Nanobody edits against an arthropod RCC1-like G exchanging factor-like protein

The nanobody covered a surface of loops on an arthropod RCC1-like G exchanging factor-like protein, where acidic, basic, amide and aromatic side chains lay close together. All three CDRs and part of the framework touched it. Every structure and binding outcome here came from computational prediction, and none was measured.

Target sequence: MSVVVCGQDHTLFLTASGKVYSCGWSADGQTGLGHYNNQFEPSLVKGDIEGEKIVQLSCAADCVLAVSDKGDVFGWGNSEYSQLNSATDLQQINIPKKLNLGLGKITQVAAGGTMCVVVNEKGSVYVWGYGILGQGPNVSSSKIPVLLPEPLFGLNEFNPDAKVVQLACGLSHFAAVTNKFHLYMWGRNRDDCLGLGKNHGDQFFPFKIAVPAEVLKVSCGVDHTAVLCRAFA

Starting nanobody sequence: QVQLVESGGGLVQAGGSLRLSCGASGTDISGQYAGWYRQASGKQRELVASIDHEDSLQYADSVKGRFTISRDNAKNTVYLQMNSLKPEDTAVYYCKANIVEDYIKYTYWGQGTQVTVSS

Numbering runs sequentially along each chain and follows no antibody scheme. All edits were in the binder, and each trial began from the running best and was compared with it.

Trial 1 combined V100P and Y103Q in CDR3. V100 had rested against target Y81 and Y130, and Y103 against target Y130, G131 and I132. The pair was predicted to bind worse. Proline only grazed target Y81, and glutamine lay against target S172 instead. Lost hydrophobic cover around target Y130 probably outweighed new polar contacts elsewhere, though either edit could have been responsible.

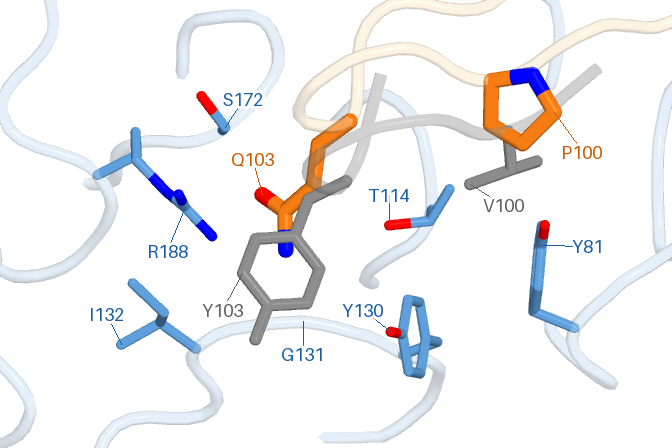
V100P and Y103Q are shown near target Y81, Y130, I132 and S172, with old side chains gray, new ones orange and target residues blue. Dashes in these pictures mark polar contacts in a single prediction; only those that persist from model to model count as bonds in the text.

Trial 2 made Y103F, removing the hydroxyl from the ring that met target Y130, G131 and I132. The modelled interaction was essentially unchanged. Phenylalanine kept the same neighbours, suggesting that the hydroxyl added little. The starting design remained the running best.

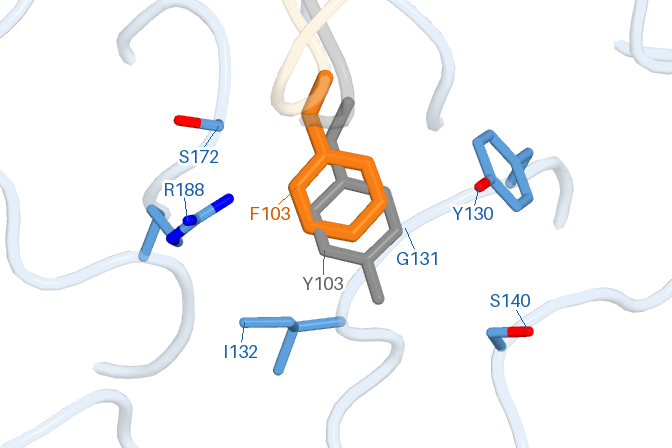
Y103F is shown beside target Y130, G131 and I132.

Trial 3 paired Y33N in CDR1 with S56K in CDR2. Y33 had touched target E80 and Q91 and hydrogen-bonded to Q92, while the S56 backbone bonded to target Q91. This design was predicted to bind better and became the running best. N33 stayed against target E80 and hydrogen-bonded to Y81. K56 kept its backbone bond and reached the backbone of target D89, as a long, flexible donor can. Either new bond may have helped.

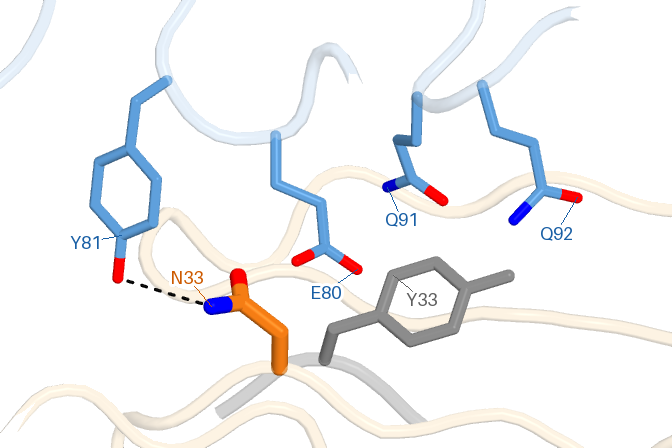
Y33N is shown among target E80, Y81, Q91 and Q92.

Trial 4 introduced H53M in CDR2 and K96Q in CDR3. H53 had leaned on target Y81, and K96 had formed a salt bridge with target D28. The modelled interaction became much weaker. Methionine touched target Y81 and Y130, but glutamine scarcely reached D28 or E80, and some framework contact with target Y36 disappeared. Losing a positive charge beside these acids was a plausible cause, although it was not tested alone.

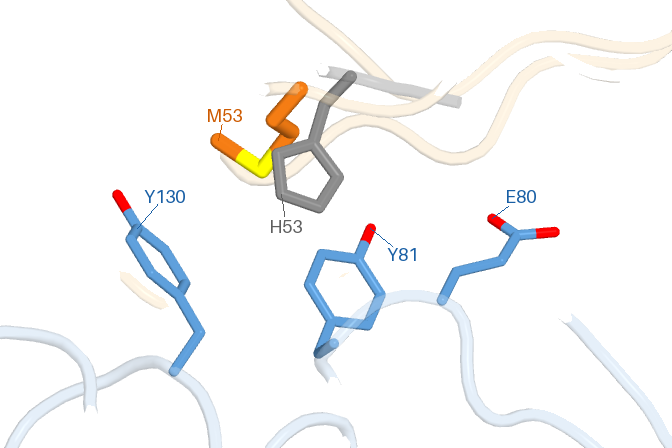
H53M is shown with target E80, Y81 and Y130.

Trial 5 made N98T in CDR3, where asparagine had hydrogen-bonded to target D28 and E80. The edit was computed to be roughly neutral and was not kept. Threonine held the bond to target E80 and touched Y81, but lost D28. A new salt bridge from binder K96 to target E80 may have compensated.

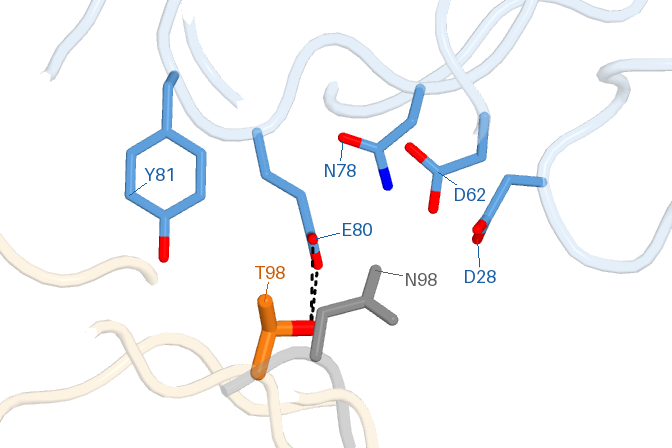
N98T is shown near target D28, E80 and Y81.

Trial 6 tested S50R in CDR2, replacing a serine hydrogen-bonded to target Q91. Predicted binding stayed about level, and serine was retained. Arginine formed salt bridges with target D28 and E80 and lay against Q91 and Q92. The cost of stripping water from a long charged side chain and fixing it in place may have cancelled these gains.

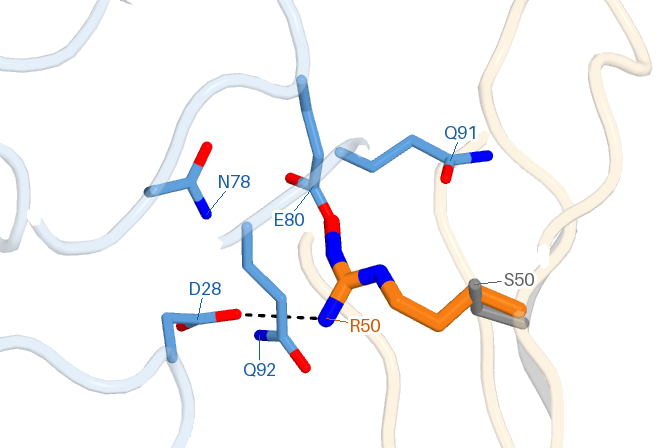
S50R is shown with target D28, E80, Q91 and Q92.

Trial 7 made Y103L, at the CDR3 tyrosine lying on target Y130, G131 and I132. The modelled interaction grew stronger, and the edit was carried forward. Leucine kept those contacts and added target S172 and R188, while the backbone of binder D102 gained a hydrogen bond to target R190. Since phenylalanine had made no difference, a compact, branched shape probably mattered more than simply losing the hydroxyl.

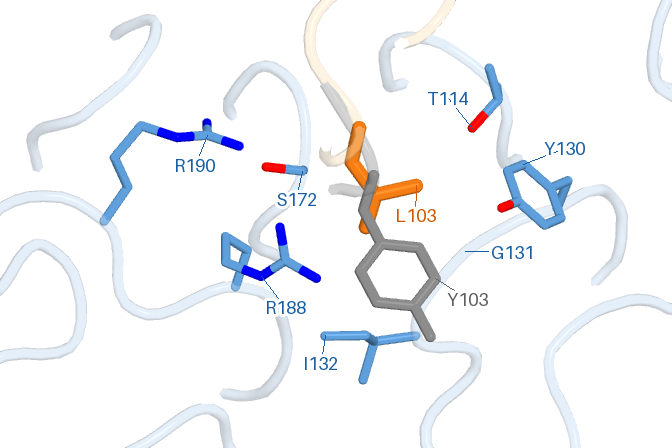
Y103L is shown among target Y130, G131, I132, S172 and R188.

Trial 8 combined G31N in CDR1 with Q58D in CDR2. G31 had no lasting target contact, while Q58 lay along target L90 and Q91 and bonded to the Q91 backbone. The pair was predicted to bind about as well and was set aside. N31 likewise found no steady partner. D58 lost target L90 but hydrogen-bonded to both the backbone and side chain of Q91, apparently an even exchange.

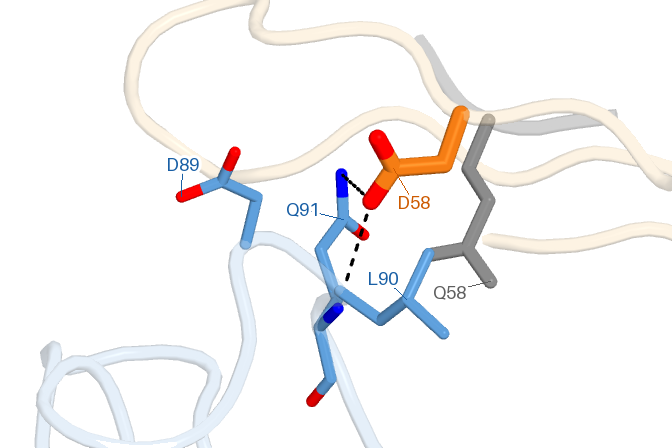
Q58D is shown beside target D89, L90 and Q91.

Trial 9 made D52F in CDR2, where aspartate had sat against target Q91. The edit was computed to be unfavorable. The ring settled against target E80 and Y81, while binder N33 lost its bond to Y81, binder H53 lost contact with it, and binder E54 lost its salt bridge to target K143. The added bulk seemed to displace useful neighbours.

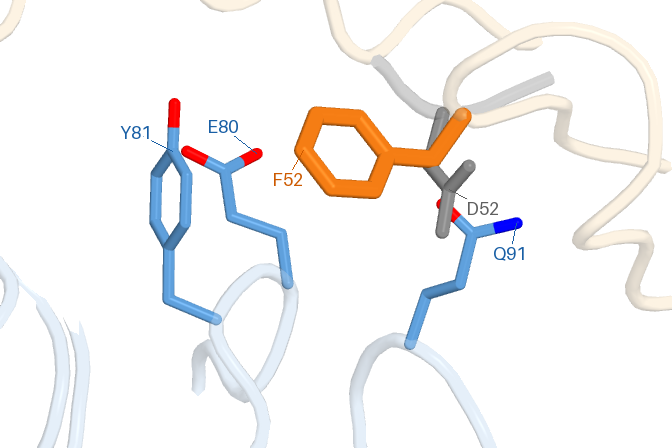
D52F is shown with target E80, Y81 and Q91.

Trial 10 tested Q58D alone, replacing the glutamine that touched target L90 and bonded to the Q91 backbone. Predicted binding hardly moved, and glutamine stayed. Here aspartate only brushed those residues, suggesting that the contacts at this position contributed little.

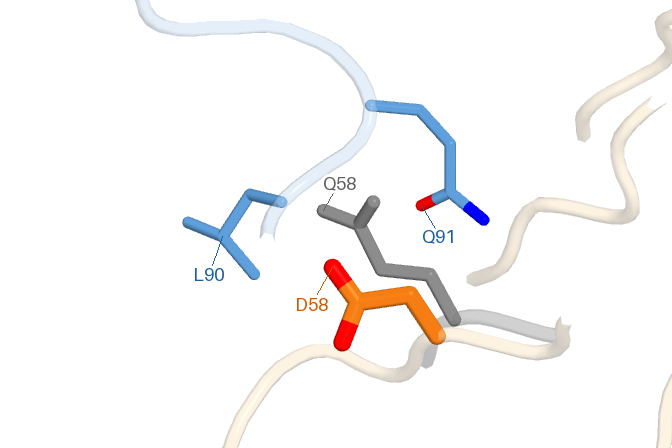
Q58D is shown near target L90 and Q91.

Trial 11 made L57I in CDR2, at a leucine in marginal contact with target Q91. The modelled interaction held steady, leaving the running best unchanged. Isoleucine was equally peripheral, so the altered branching probably had little to act on.

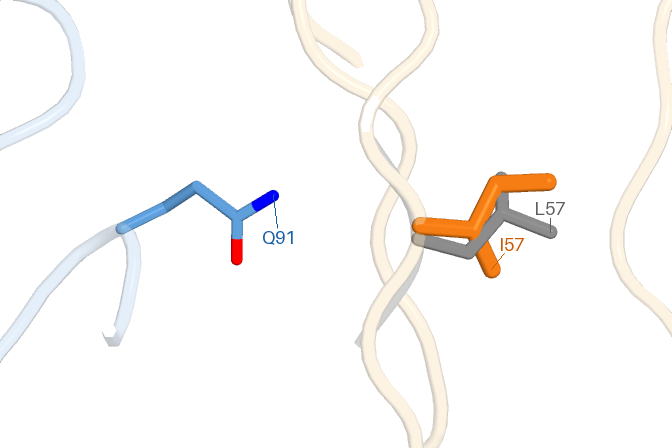
L57I is shown beside target Q91.

Trial 12 paired H53V with K96Q. H53 had contacted target Y81, while K96 bridged to target D28 and hydrogen-bonded to the A27 backbone. The design was predicted to bind far worse. It could not be placed reliably on the target, so no new contacts could explain the result, though sharing K96Q with trial 4 cast suspicion on that edit.

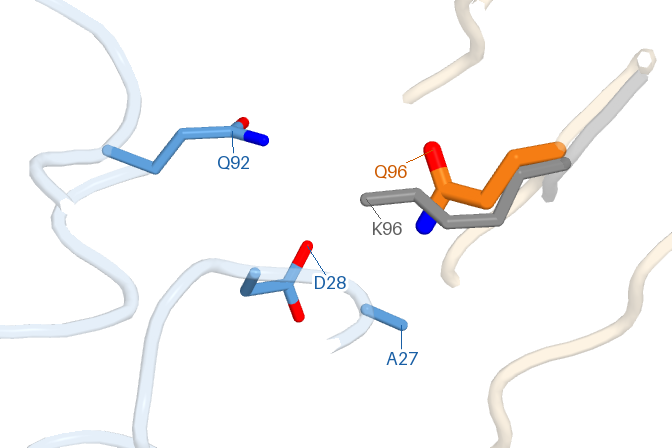
K96Q is shown with target A27, D28 and Q92.

Trial 13 introduced K96Y and N98Y, replacing residues that between them bonded to target A27, D28 and E80. The pair was computed to be strongly unfavorable, and no trustworthy arrangement of the complex emerged. Two large neutral rings may have crowded this acidic patch while removing its countercharge.

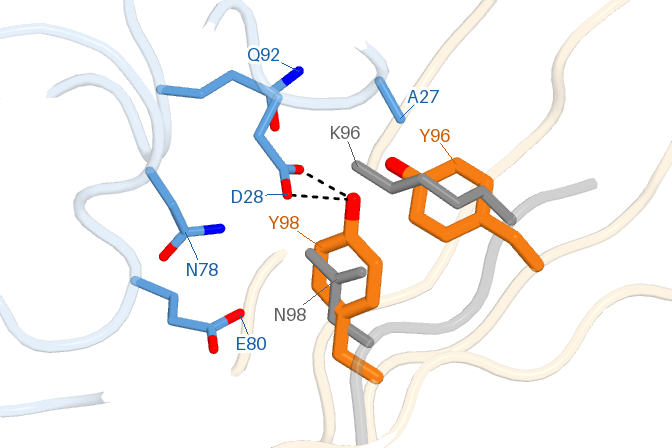
K96Y and N98Y are shown near target A27, D28 and E80.

Trial 14 combined D52E with T107Y in CDR3. D52 had touched target Q91, and T107 target W25. The modelled interaction weakened sharply. E52 still met target Q91, while Y107 touched target Q8 and W25 and hydrogen-bonded to D62. However, binder N33 lost its bond to target Y81, and framework R45 lost contact with target Y36. The larger side chains may have shifted the whole nanobody.

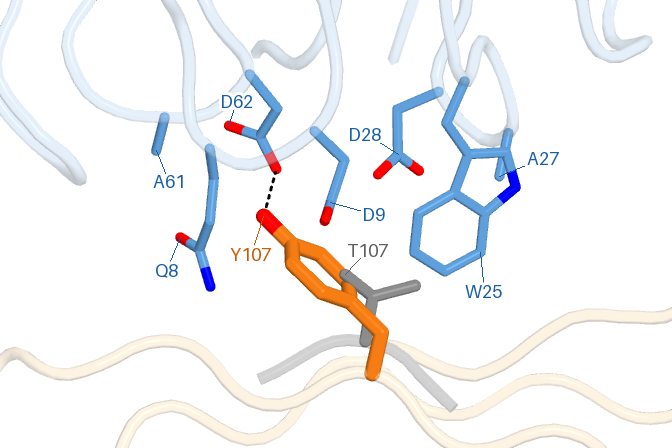
T107Y is shown among target Q8, W25 and D62.

Trial 15 made Q58L and T107W, where glutamine had met target L90 and Q91, and threonine target W25. Much worse binding was predicted. L58 kept only target L90. W107 left target W25, touched Q8 and A61, and hydrogen-bonded to D28 and D62. The same binder N33 and R45 contacts vanished as in trial 14, pointing to bulk at position 107, although neither trial isolated it.

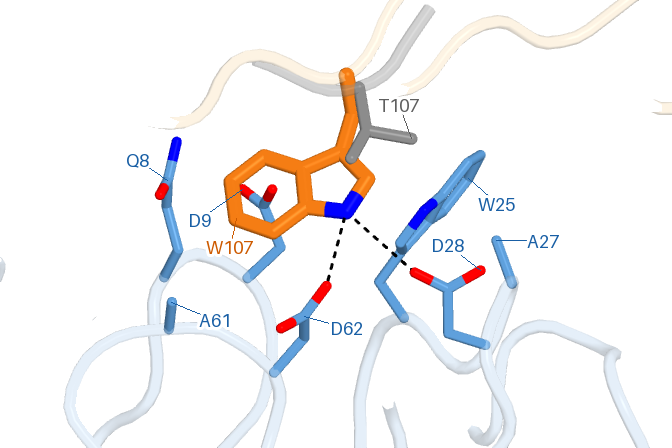
T107W is shown with target Q8, W25, D28, A61 and D62.

Trial 16 paired K56W with K96N. K56 had hydrogen-bonded to target D89 and Q91, and K96 had engaged target A27 and D28. These edits were computed to be highly unfavorable, and the nanobody's placement was too uncertain to read contacts from. Removing both positive charges near target aspartates was a possible cause.

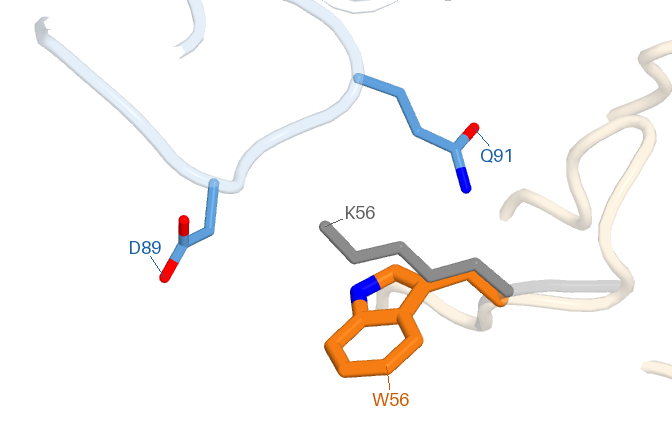
K56W is shown beside target D89 and Q91.

Trial 17 combined S50Y in CDR2 with I104Q in CDR3. S50 by then only skimmed target Q91, and I104 lay against target L171 and R190. The pair was predicted to bind better and became the running best. Y50 rested against target E80 and Q91 and hydrogen-bonded to E80, while Q104 kept isoleucine's partners. A rigid ring may have filled this space at less cost than arginine, but the more polar residue beside target R190 could also have contributed.

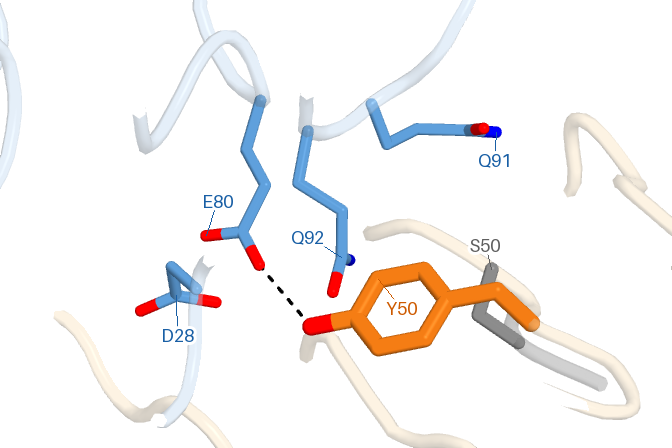
S50Y is shown among target D28, E80, Q91 and Q92.

The best design overall carried Y33N, S50Y, S56K, Y103L and I104Q. It was predicted to bind far better than the start, with a confidently modelled interface.

Final nanobody sequence: QVQLVESGGGLVQAGGSLRLSCGASGTDISGQNAGWYRQASGKQRELVAYIDHEDKLQYADSVKGRFTISRDNAKNTVYLQMNSLKPEDTAVYYCKANIVEDLQKYTYWGQGTQVTVSS

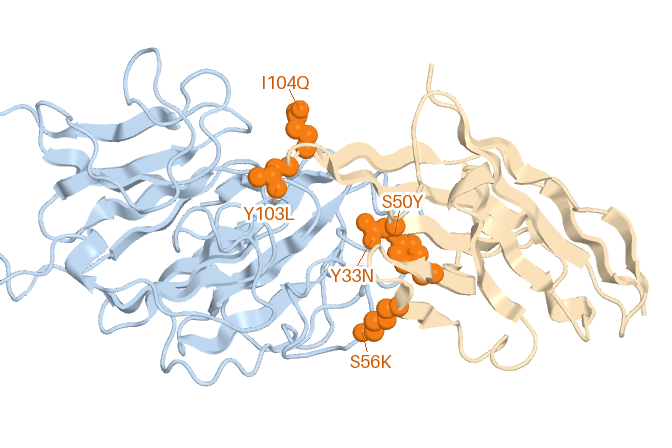
The whole final complex is shown with the target pale blue, the binder pale orange and the side chains that differ from the start as orange spheres.

For this target, the predictions favored lysine at binder position 96 and a small polar residue at 98, facing the acidic patch of target D28 and E80. They preferred leucine at 103 to an aromatic ring against target Y130, G131 and I132. They also favored N33 with K56, and Y50 with Q104, each supported only as a pair. Salt bridges from binder E54 to target K143, D102 to target R188 and R190, and K105 to target D62 surrounded these positions. Binder H53 and V100 covered target Y81, and the framework covered target W25 and Y36. Binder positions 31, 57 and 58 tolerated asparagine, isoleucine and aspartate, respectively.

The predictions disfavored phenylalanine at 52 and, within paired edits, every replacement of K96, large rings at 107, and proline at 100 with glutamine at 103. They did not reward new contacts from a bulky side chain when established contacts were lost elsewhere.